A binder for this site on a HIT domain-containing protein from an unclassified Frankia faces a mixed surface. Hydrophobic side chains on strands lie among loops bearing histidines and exposed backbone, so it must bury nonpolar groups without stranding polar ones. The structures and binding effects described here are computed, and none has been measured.

Target: MRRYAGSVAFTPLNPATRGHTLVVPNRHHEGIWDVDRSTWQGLMGVVHLVAGKLRQELRPDGINIIQSTGEAATQTMFHLHVHLVPRYAGDAMGPIWPTREVHRASP

Starting nanobody: QVQLVETGGGLVQPGGSLRLSCTASGFTVSLQVMTWYRQAPGKQRELVAVIYPGDDTANYTDSVRGRFTISRDNTKNMVYLQMNSLKPEDTAVYYCNVFANSSWGQGTQVTVSS

Folding the sequences together gives this model.
């Protein structure tokens, strides 16, 4: 775990990929609808800083920055957090967007 | 295998106190961001408290700040929620969890009524 101004960064219990990091503001918000602009700006500054550290340390092939608000976006933890997910060719996470073949599956 | 067992709930009058306990297995509580949530009938589960590893810095939802205290005992792999000055609106099933874990225990019922 590492502390930043207004936020903490830590590894989830079950990482999606090597280096998967959560960044959470110190004050409680459920999601993007109820966070004030200043807190959001500070959070994104920390996210950007942590992403740079992950690139330097792990040299991933890419990174996903994911914030989900609401059940429809698969939010299950109603405490605002941002995922930084380093991506590697062939990693277990797979595509984040649907494919046409998947969309055509019979009901 | 991650398991959470919540205990210590009960019936209490307004203004009373309860201490909830969470026994965790399958992971080390001292290394994780631990949370308490609650769910009242017909409502979404809401965050109550969070405790961070290292210095045990804690944060709370506004409705419980100053009345509830989250703590941990790393030697017992347990998390606690001390609830003081209880109000009827605190009536709910209380759950502990590790941050961002999708598996939940059965919870412990807290009922605050005159």
């Amino acid at each position: 775990m590492r502390r930043y101004a207004g936020s903490v960064a830590f590894t989830p219990l079950n990482p999606a990929t090597r280096g998967h990091t959560l960044v959470v503001p110190n004050r409680h918000h459920e999601g993007i609808w109820d966070v004030d602009r200043s807190t959001w700006q500070g959070l994104m500054g920390v996210v950007h800083l942590v992403a740079g550290k992950l690139r330097q340390e792990l040299r991933p092939d890419g990174i996903n920055i994911i914030q989900s608000t609401g059940e429809a976006a698969t939010q299950t933890m109603f405490h605002l957090h941002v995922h930084l997910v380093p991506r590697y060719a062939g990693d277990a996470m797979g595509p984040i967007w649907p494919t046409r073949e998947v969309h055509r599956a019979s009901p | 295998q991650v398991q959470l067992v919540e205990t210590g709930g009960g019936l209490v009058q307004p203004g009373g106190s309860l201490r909830l306990s969470c026994t965790a297995s399958g992971f080390t509580v001292s290394l994780q961001v631990m949370t308490w949530y609650r769910q009242a009938p017909g409502k979404q589960r809401e965050l109550v408290a969070v405790i961070y590893p290292g210095d045990d810095t804690a944060n709370y939802t506004d409705s419980v700040r100053g009345r509830f205290t989250i703590s941990r005992d790393n030697t017992k792999n347990m998390v606690y929620l001390q609830m003081n000055s209880l109000k009827p609106e605190d009536t709910a099933v209380y759950y502990c969890n590790v941050f961002a874990n999708s598996s939940w225990g059965q919870g412990t019922q807290v009922t605050v009524s005159s």

Residues are numbered sequentially along each chain, without an antibody numbering scheme. Every change is made in the nanobody, on the best design so far, called the parent.

## Design 1: positions 59 and 99

Changing Asn59 to Thr and Phe99 to His is predicted to be harmful, and no reliable complex emerges. In the parent, Asn59 in CDR2 hydrogen-bonds to the backbone of the target's Asn26, while Phe99 in CDR3 nestles among the target's Phe10, Leu22, Val24, Met77, His79 and His81. Polar histidine may suit that largely hydrophobic pocket poorly, though either change could be responsible.

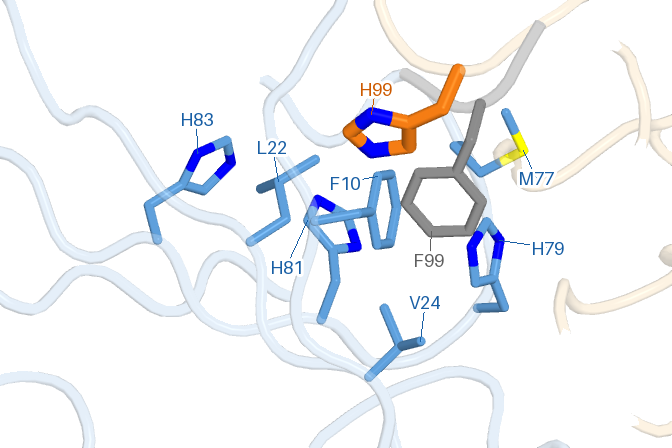
Phe99 to His near the target's Phe10, Leu22, Val24 and Met77, with the old side chain gray, the new one orange and target residues blue. In every panel, a dashed line is a polar contact in that particular model; only those that persist from model to model count as bonds in the text.

## Design 2: positions 57, 59 and 98

Thr57 to Leu, Asn59 to Phe and Val98 to Ile are together predicted to diminish binding. The parent's Thr57 hydrogen-bonds to the target's Arg3, and Val98 grazes the target's Leu13 and Met77. Neither new CDR2 side chain can form hydrogen bonds, but without a dependable model the cause stays uncertain.

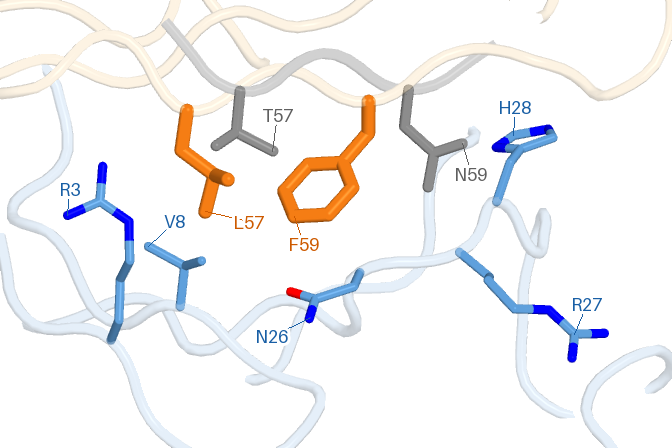
Asn59 to Phe and Thr57 to Leu beside the target's Arg3, Asn26 and His28.

## Design 3: positions 33 and 57

Val33 to Leu with Thr57 to Gln is predicted to be harmless, leaving the parent in place. Leu33 in CDR1 reaches the target's Val24 as well as Phe10, and Gln57 keeps the bond to Arg3 while touching Asn26. New hydrogen bonds to the target's backbone appear elsewhere, but the nanobody's Phe99 loses contact with Phe10, perhaps offsetting the gains.

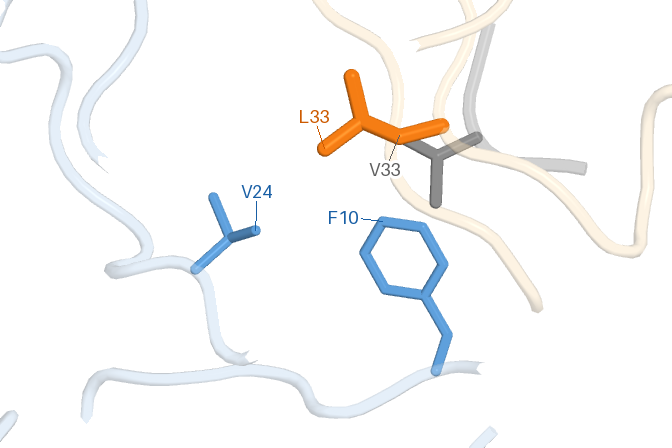
Val33 to Leu beside the target's Phe10 and Val24.

## Design 4: positions 33, 57 and 99

Val33 to Thr, Thr57 to Ile and Phe99 to Tyr are predicted to be very harmful, with no trustworthy placement of the nanobody. Two hydrophobic side chains that met the target's Phe10 acquire hydroxyls, while the hydroxyl that bonded to its Arg3 disappears. Burying unpaired polar groups is a plausible cost.

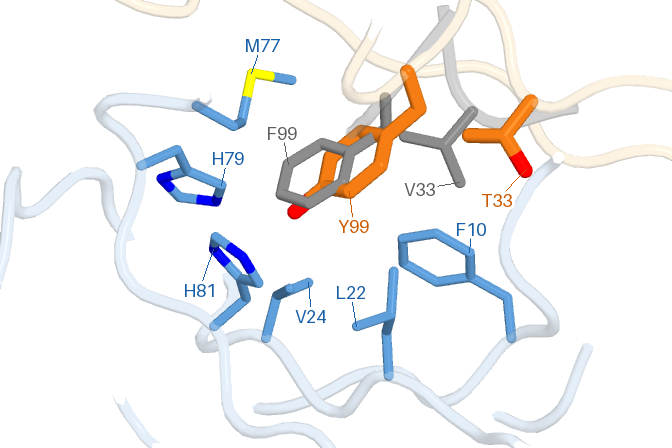
Phe99 to Tyr and Val33 to Thr near the target's Phe10, Leu22 and Val24.

## Design 5: positions 59 and 98

Pairing Asn59 to Ser with Val98 to Phe is predicted to diminish binding, and the complex is uncertain. Serine can still donate a hydrogen bond, whereas phenylalanine adds considerable bulk where valine only skimmed the target's Leu13 and Met77. Crowding is possible, but the two effects cannot be separated.

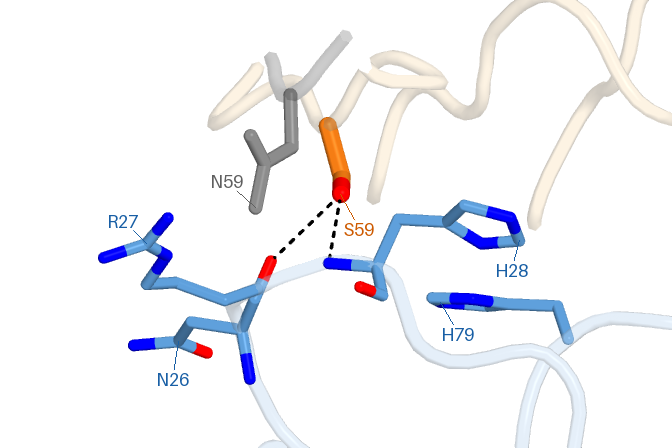
Asn59 to Ser near the target's Asn26, Arg27 and His28.

## Design 6: positions 52, 57 and 99

The combination of Tyr52 to Phe, Thr57 to Tyr and Phe99 to Trp is predicted to be harmful. Phe52 in CDR2 keeps the target's Val8 and adds Val24. Tyr57 rests against Arg3 and Asn26 but lacks threonine's hydrogen bond. Trp99 retains most of the pocket contacts yet misses the target's Leu22, suggesting that the larger ring sits less deeply.

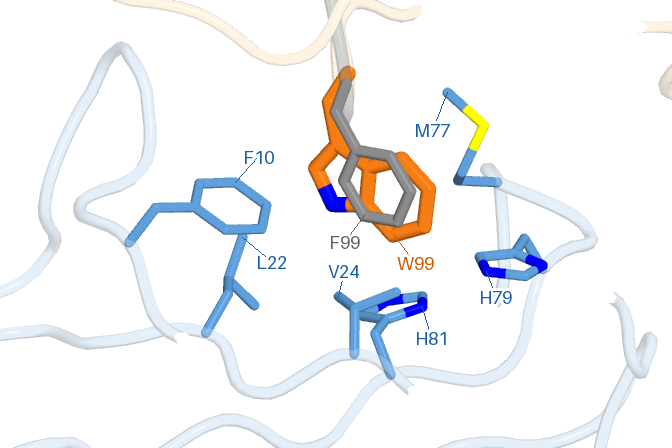
Phe99 to Trp among the target's Phe10, Leu22, Val24, Met77, His79 and His81.

## Design 7: positions 27, 99 and 100

Phe27 to Tyr, Phe99 to Tyr and Ala100 to Val are predicted to diminish binding sharply, leaving no credible complex. Originally, Phe27 in CDR1 brushes the target's Leu13, and Ala100 brushes its Leu22 and Met77. Both designs containing Tyr99 fare very poorly, which suggests, without proving, that the pocket accommodates a hydroxyl badly.

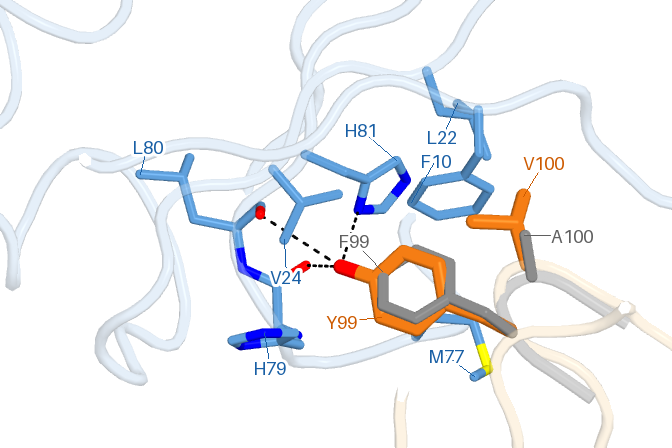
Phe99 to Tyr and Ala100 to Val near the target's Leu22, Met77 and His81.

## Design 8: positions 27, 32 and 59

With Phe27 to Met, Gln32 to Leu and Asn59 to Asp, predicted binding is essentially unchanged, and the parent stays. The first two positions give up their faint contact with the target's Leu13. Asp59 lies against the target's Arg27 and His28, exchanging the Asn26 backbone bond for one to His28. This loop apparently offers alternative polar partners.

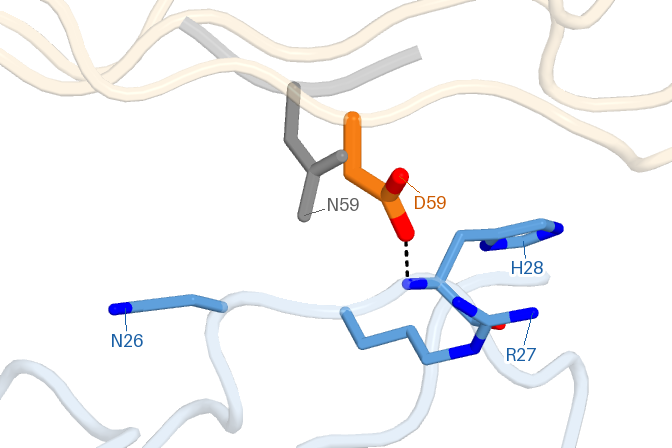
Asn59 to Asp beside the target's Asn26, Arg27 and His28.

## Design 9: positions 32, 52 and 99

Gln32 to Leu, Tyr52 to Phe and Phe99 to Val are predicted to be harmful, and no convincing arrangement results. Leu32 was tolerated in design 8, so suspicion falls more on the other two. Valine is hydrophobic but probably too short to span the pocket from the target's Phe10 to its His81.

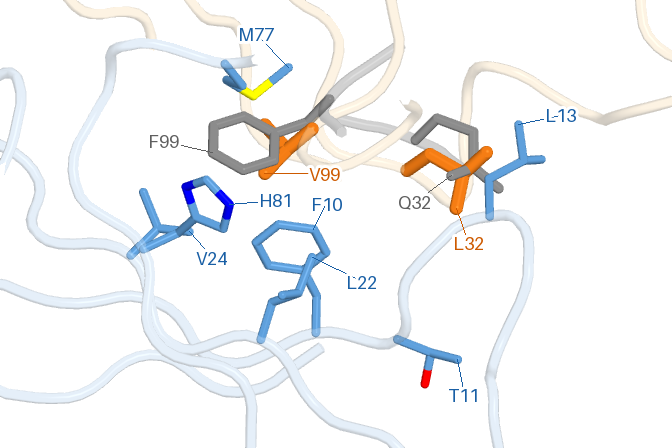
Phe99 to Val and Gln32 to Leu near the target's Phe10, Leu13 and Leu22.

## Design 10: positions 55 and 101

Changing Asp55 to Val and Asn101 to Phe is predicted to be harmless, with no gain to carry forward. Position 55 in CDR2 loses its salt bridge to the target's Arg3 and now only grazes it. Phe101 in CDR3 leans on the target's Leu13, where asparagine had skimmed Asn14 and Met77. Either the salt bridge is worth little or new packing compensates.

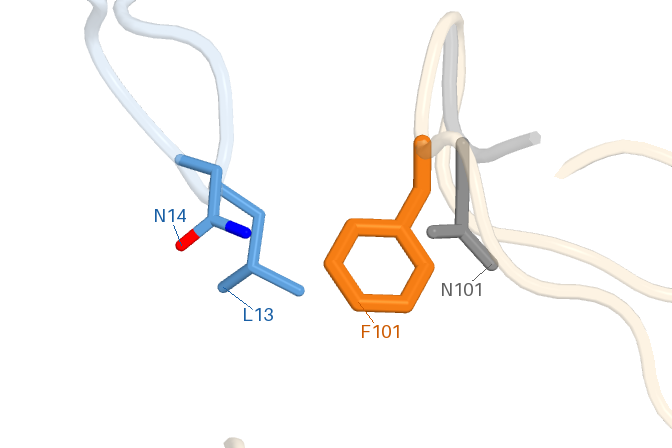
Asn101 to Phe beside the target's Leu13 and Asn14.

## Design 11: positions 27, 52 and 55

Phe27 to Tyr, Tyr52 to Ile and Asp55 to Glu are predicted to diminish binding greatly. No reliable structure is available to explain this. Glutamate preserves the charge facing the target's Arg3, and isoleucine could in principle still meet its Val8. Tyr27 also appeared in design 7, making it a suspect.

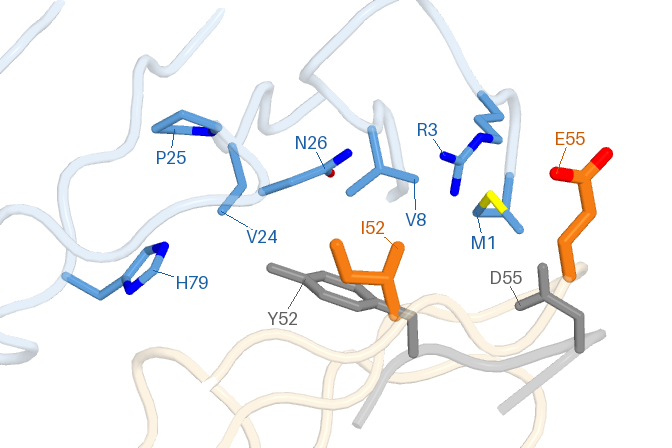
Tyr52 to Ile and Asp55 to Glu near the target's Arg3, Val8 and Val24.

## Design 12: positions 52 and 59

Tyr52 to Phe with Asn59 to Lys is predicted to be harmful, and the binding geometry is unresolved. Lysine would bring a long, positive side chain near the target's Arg27, which may be unfavorable. Phe52 has also accompanied a loss each time it has appeared, so blame remains shared.

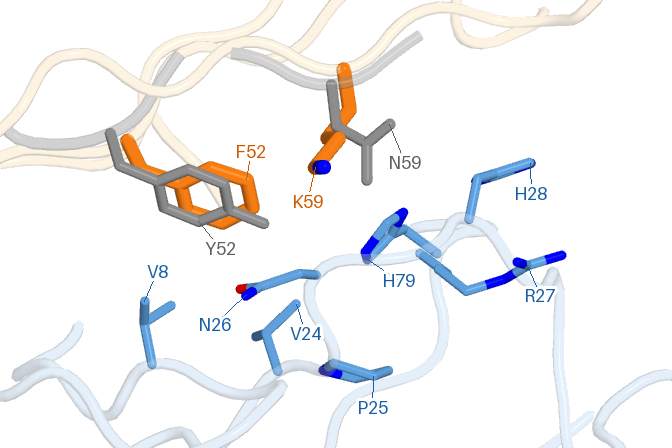
Tyr52 to Phe and Asn59 to Lys near the target's Val8, Asn26 and Arg27.

## Design 13: positions 52, 59 and 101

Tyr52 to Gln, Asn59 to Gly and Asn101 to Asp are predicted to be harmless overall, so the parent is retained. Gln52 keeps the target's Val8, touches Asn26 and bonds to the Pro25 backbone. Gly59 loses the bond to Asn26, while Asp101 gains one to the target's Asn14. An aromatic ring at position 52 appears dispensable.

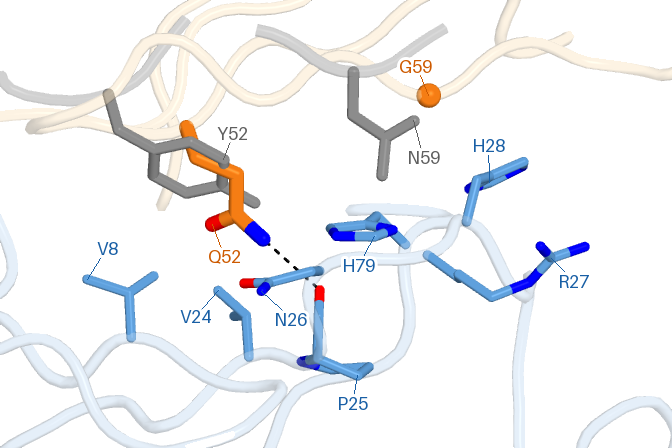
Tyr52 to Gln and Asn59 to Gly near the target's Val8, Pro25 and Asn26.

## Design 14: positions 33 and 59

Val33 to Ala and Asn59 to Gln are predicted to boost binding, and this design becomes the parent. Ala33 still touches the target's Phe10. The longer Gln59 hydrogen-bonds to the target's His79 and to the backbone of both Pro25 and Asn26, while the nanobody's Gln32 gains a bond to the Leu13 backbone. The richer polar network may help, as may closer seating over the smaller alanine.

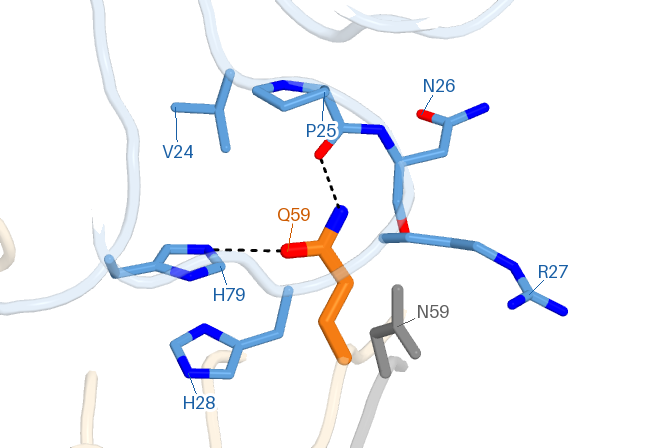
Asn59 to Gln beside the target's Pro25, Asn26 and His79.

## Design 15: positions 29, 59 and 97

Val29 to Ile, Gln59 to Ser and Asn97 to Leu are predicted to be helpful, and all pass into the next parent. Positions 29 and 97 make no lasting target contact before or after, and Ser59 keeps only the Asn26 backbone bond. Nearby, the nanobody's Tyr52 and Pro53 gain contacts with the target's Val24 and Phe10, respectively. The changed residues' own contacts do not explain the gain. Glutamine's wider network seems unnecessary, and serine's success here points toward Phe98 as the difficulty in design 5.

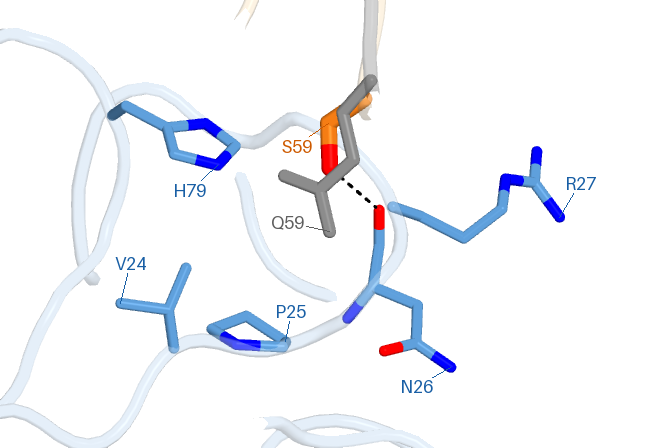
Gln59 to Ser beside the target's Pro25, Asn26 and His79.

## Design 16: positions 31, 52 and 55

Leu31 to Glu, Tyr52 to Leu and Asp55 to Leu are predicted to boost binding greatly, and all are kept. Position 31 in CDR1 trades a glancing contact with the target's Thr11 for a hydrogen bond to the Met1 backbone. Leu52 retains the target's Val8 and Val24 and adds Asn26, giving up Phe10 and a bond to His79. Leu55 lies against Arg3, which loses both its salt bridge and its bond to the nanobody's Thr57.

Elsewhere, the nanobody's Gln32 and Tyr37 gain bonds to the backbone of the target's Thr11 and Thr76, respectively. Better overall fit may outweigh exposed polar interactions, although no single change can be credited.

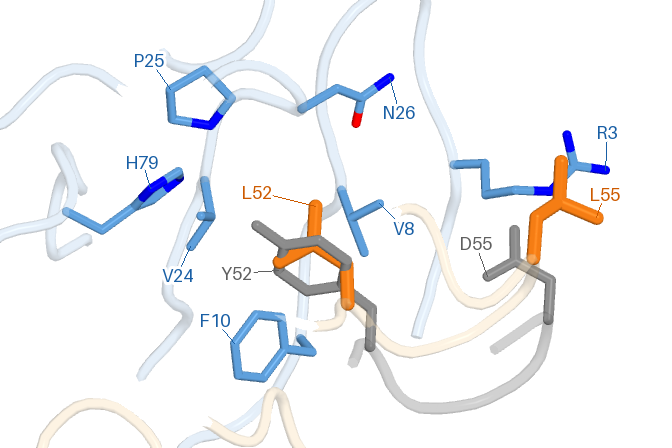
Tyr52 to Leu and Asp55 to Leu near the target's Arg3, Val8, Val24 and Asn26.

## What the site favors

Design 16 is the best overall, with a confidently modelled interface and predicted binding far better than that of the starting nanobody.

Final nanobody: QVQLVETGGGLVQPGGSLRLSCTASGFTISEQAMTWYRQAPGKQRELVAVILPGLDTASYTDSVRGRFTISRDNTKNMVYLQMNSLKPEDTAVYYCLVFANSSWGQGTQVTVSS

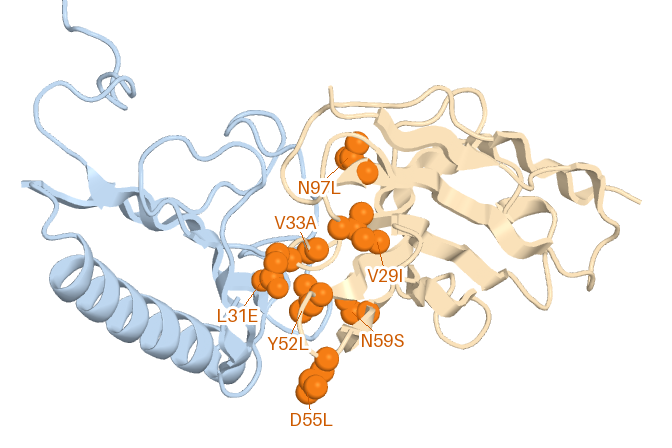
The final complex, with the target pale blue, the nanobody pale orange and side chains that differ from the start as orange spheres.

The predictions favor phenylalanine at nanobody position 99, filling the pocket formed by the target's Phe10, Leu22, Val24, Met77, His79 and His81. Around it they favor modest nonpolar side chains: Ala33 against the target's Phe10, Leu52 and Pro53 over its Val8, and Leu47 and Val50 against its His79. The target's Arg3 does not appear to need a charged partner, and Leu55 serves there.

Polar groups are favored where they reach the target's backbone, as the nanobody's Glu31, Gln32 and Tyr37 do. Position 59 accepts several neutral polar or acidic residues, with serine finally resting against the target's Arg27 and His28.

The predictions argue most consistently against replacing the nanobody's Phe99, whether with a smaller, larger or more polar side chain. They also discourage Tyr27, Phe52, added bulk at position 98, and lysine or phenylalanine at position 59, though each of these was tested only alongside other changes.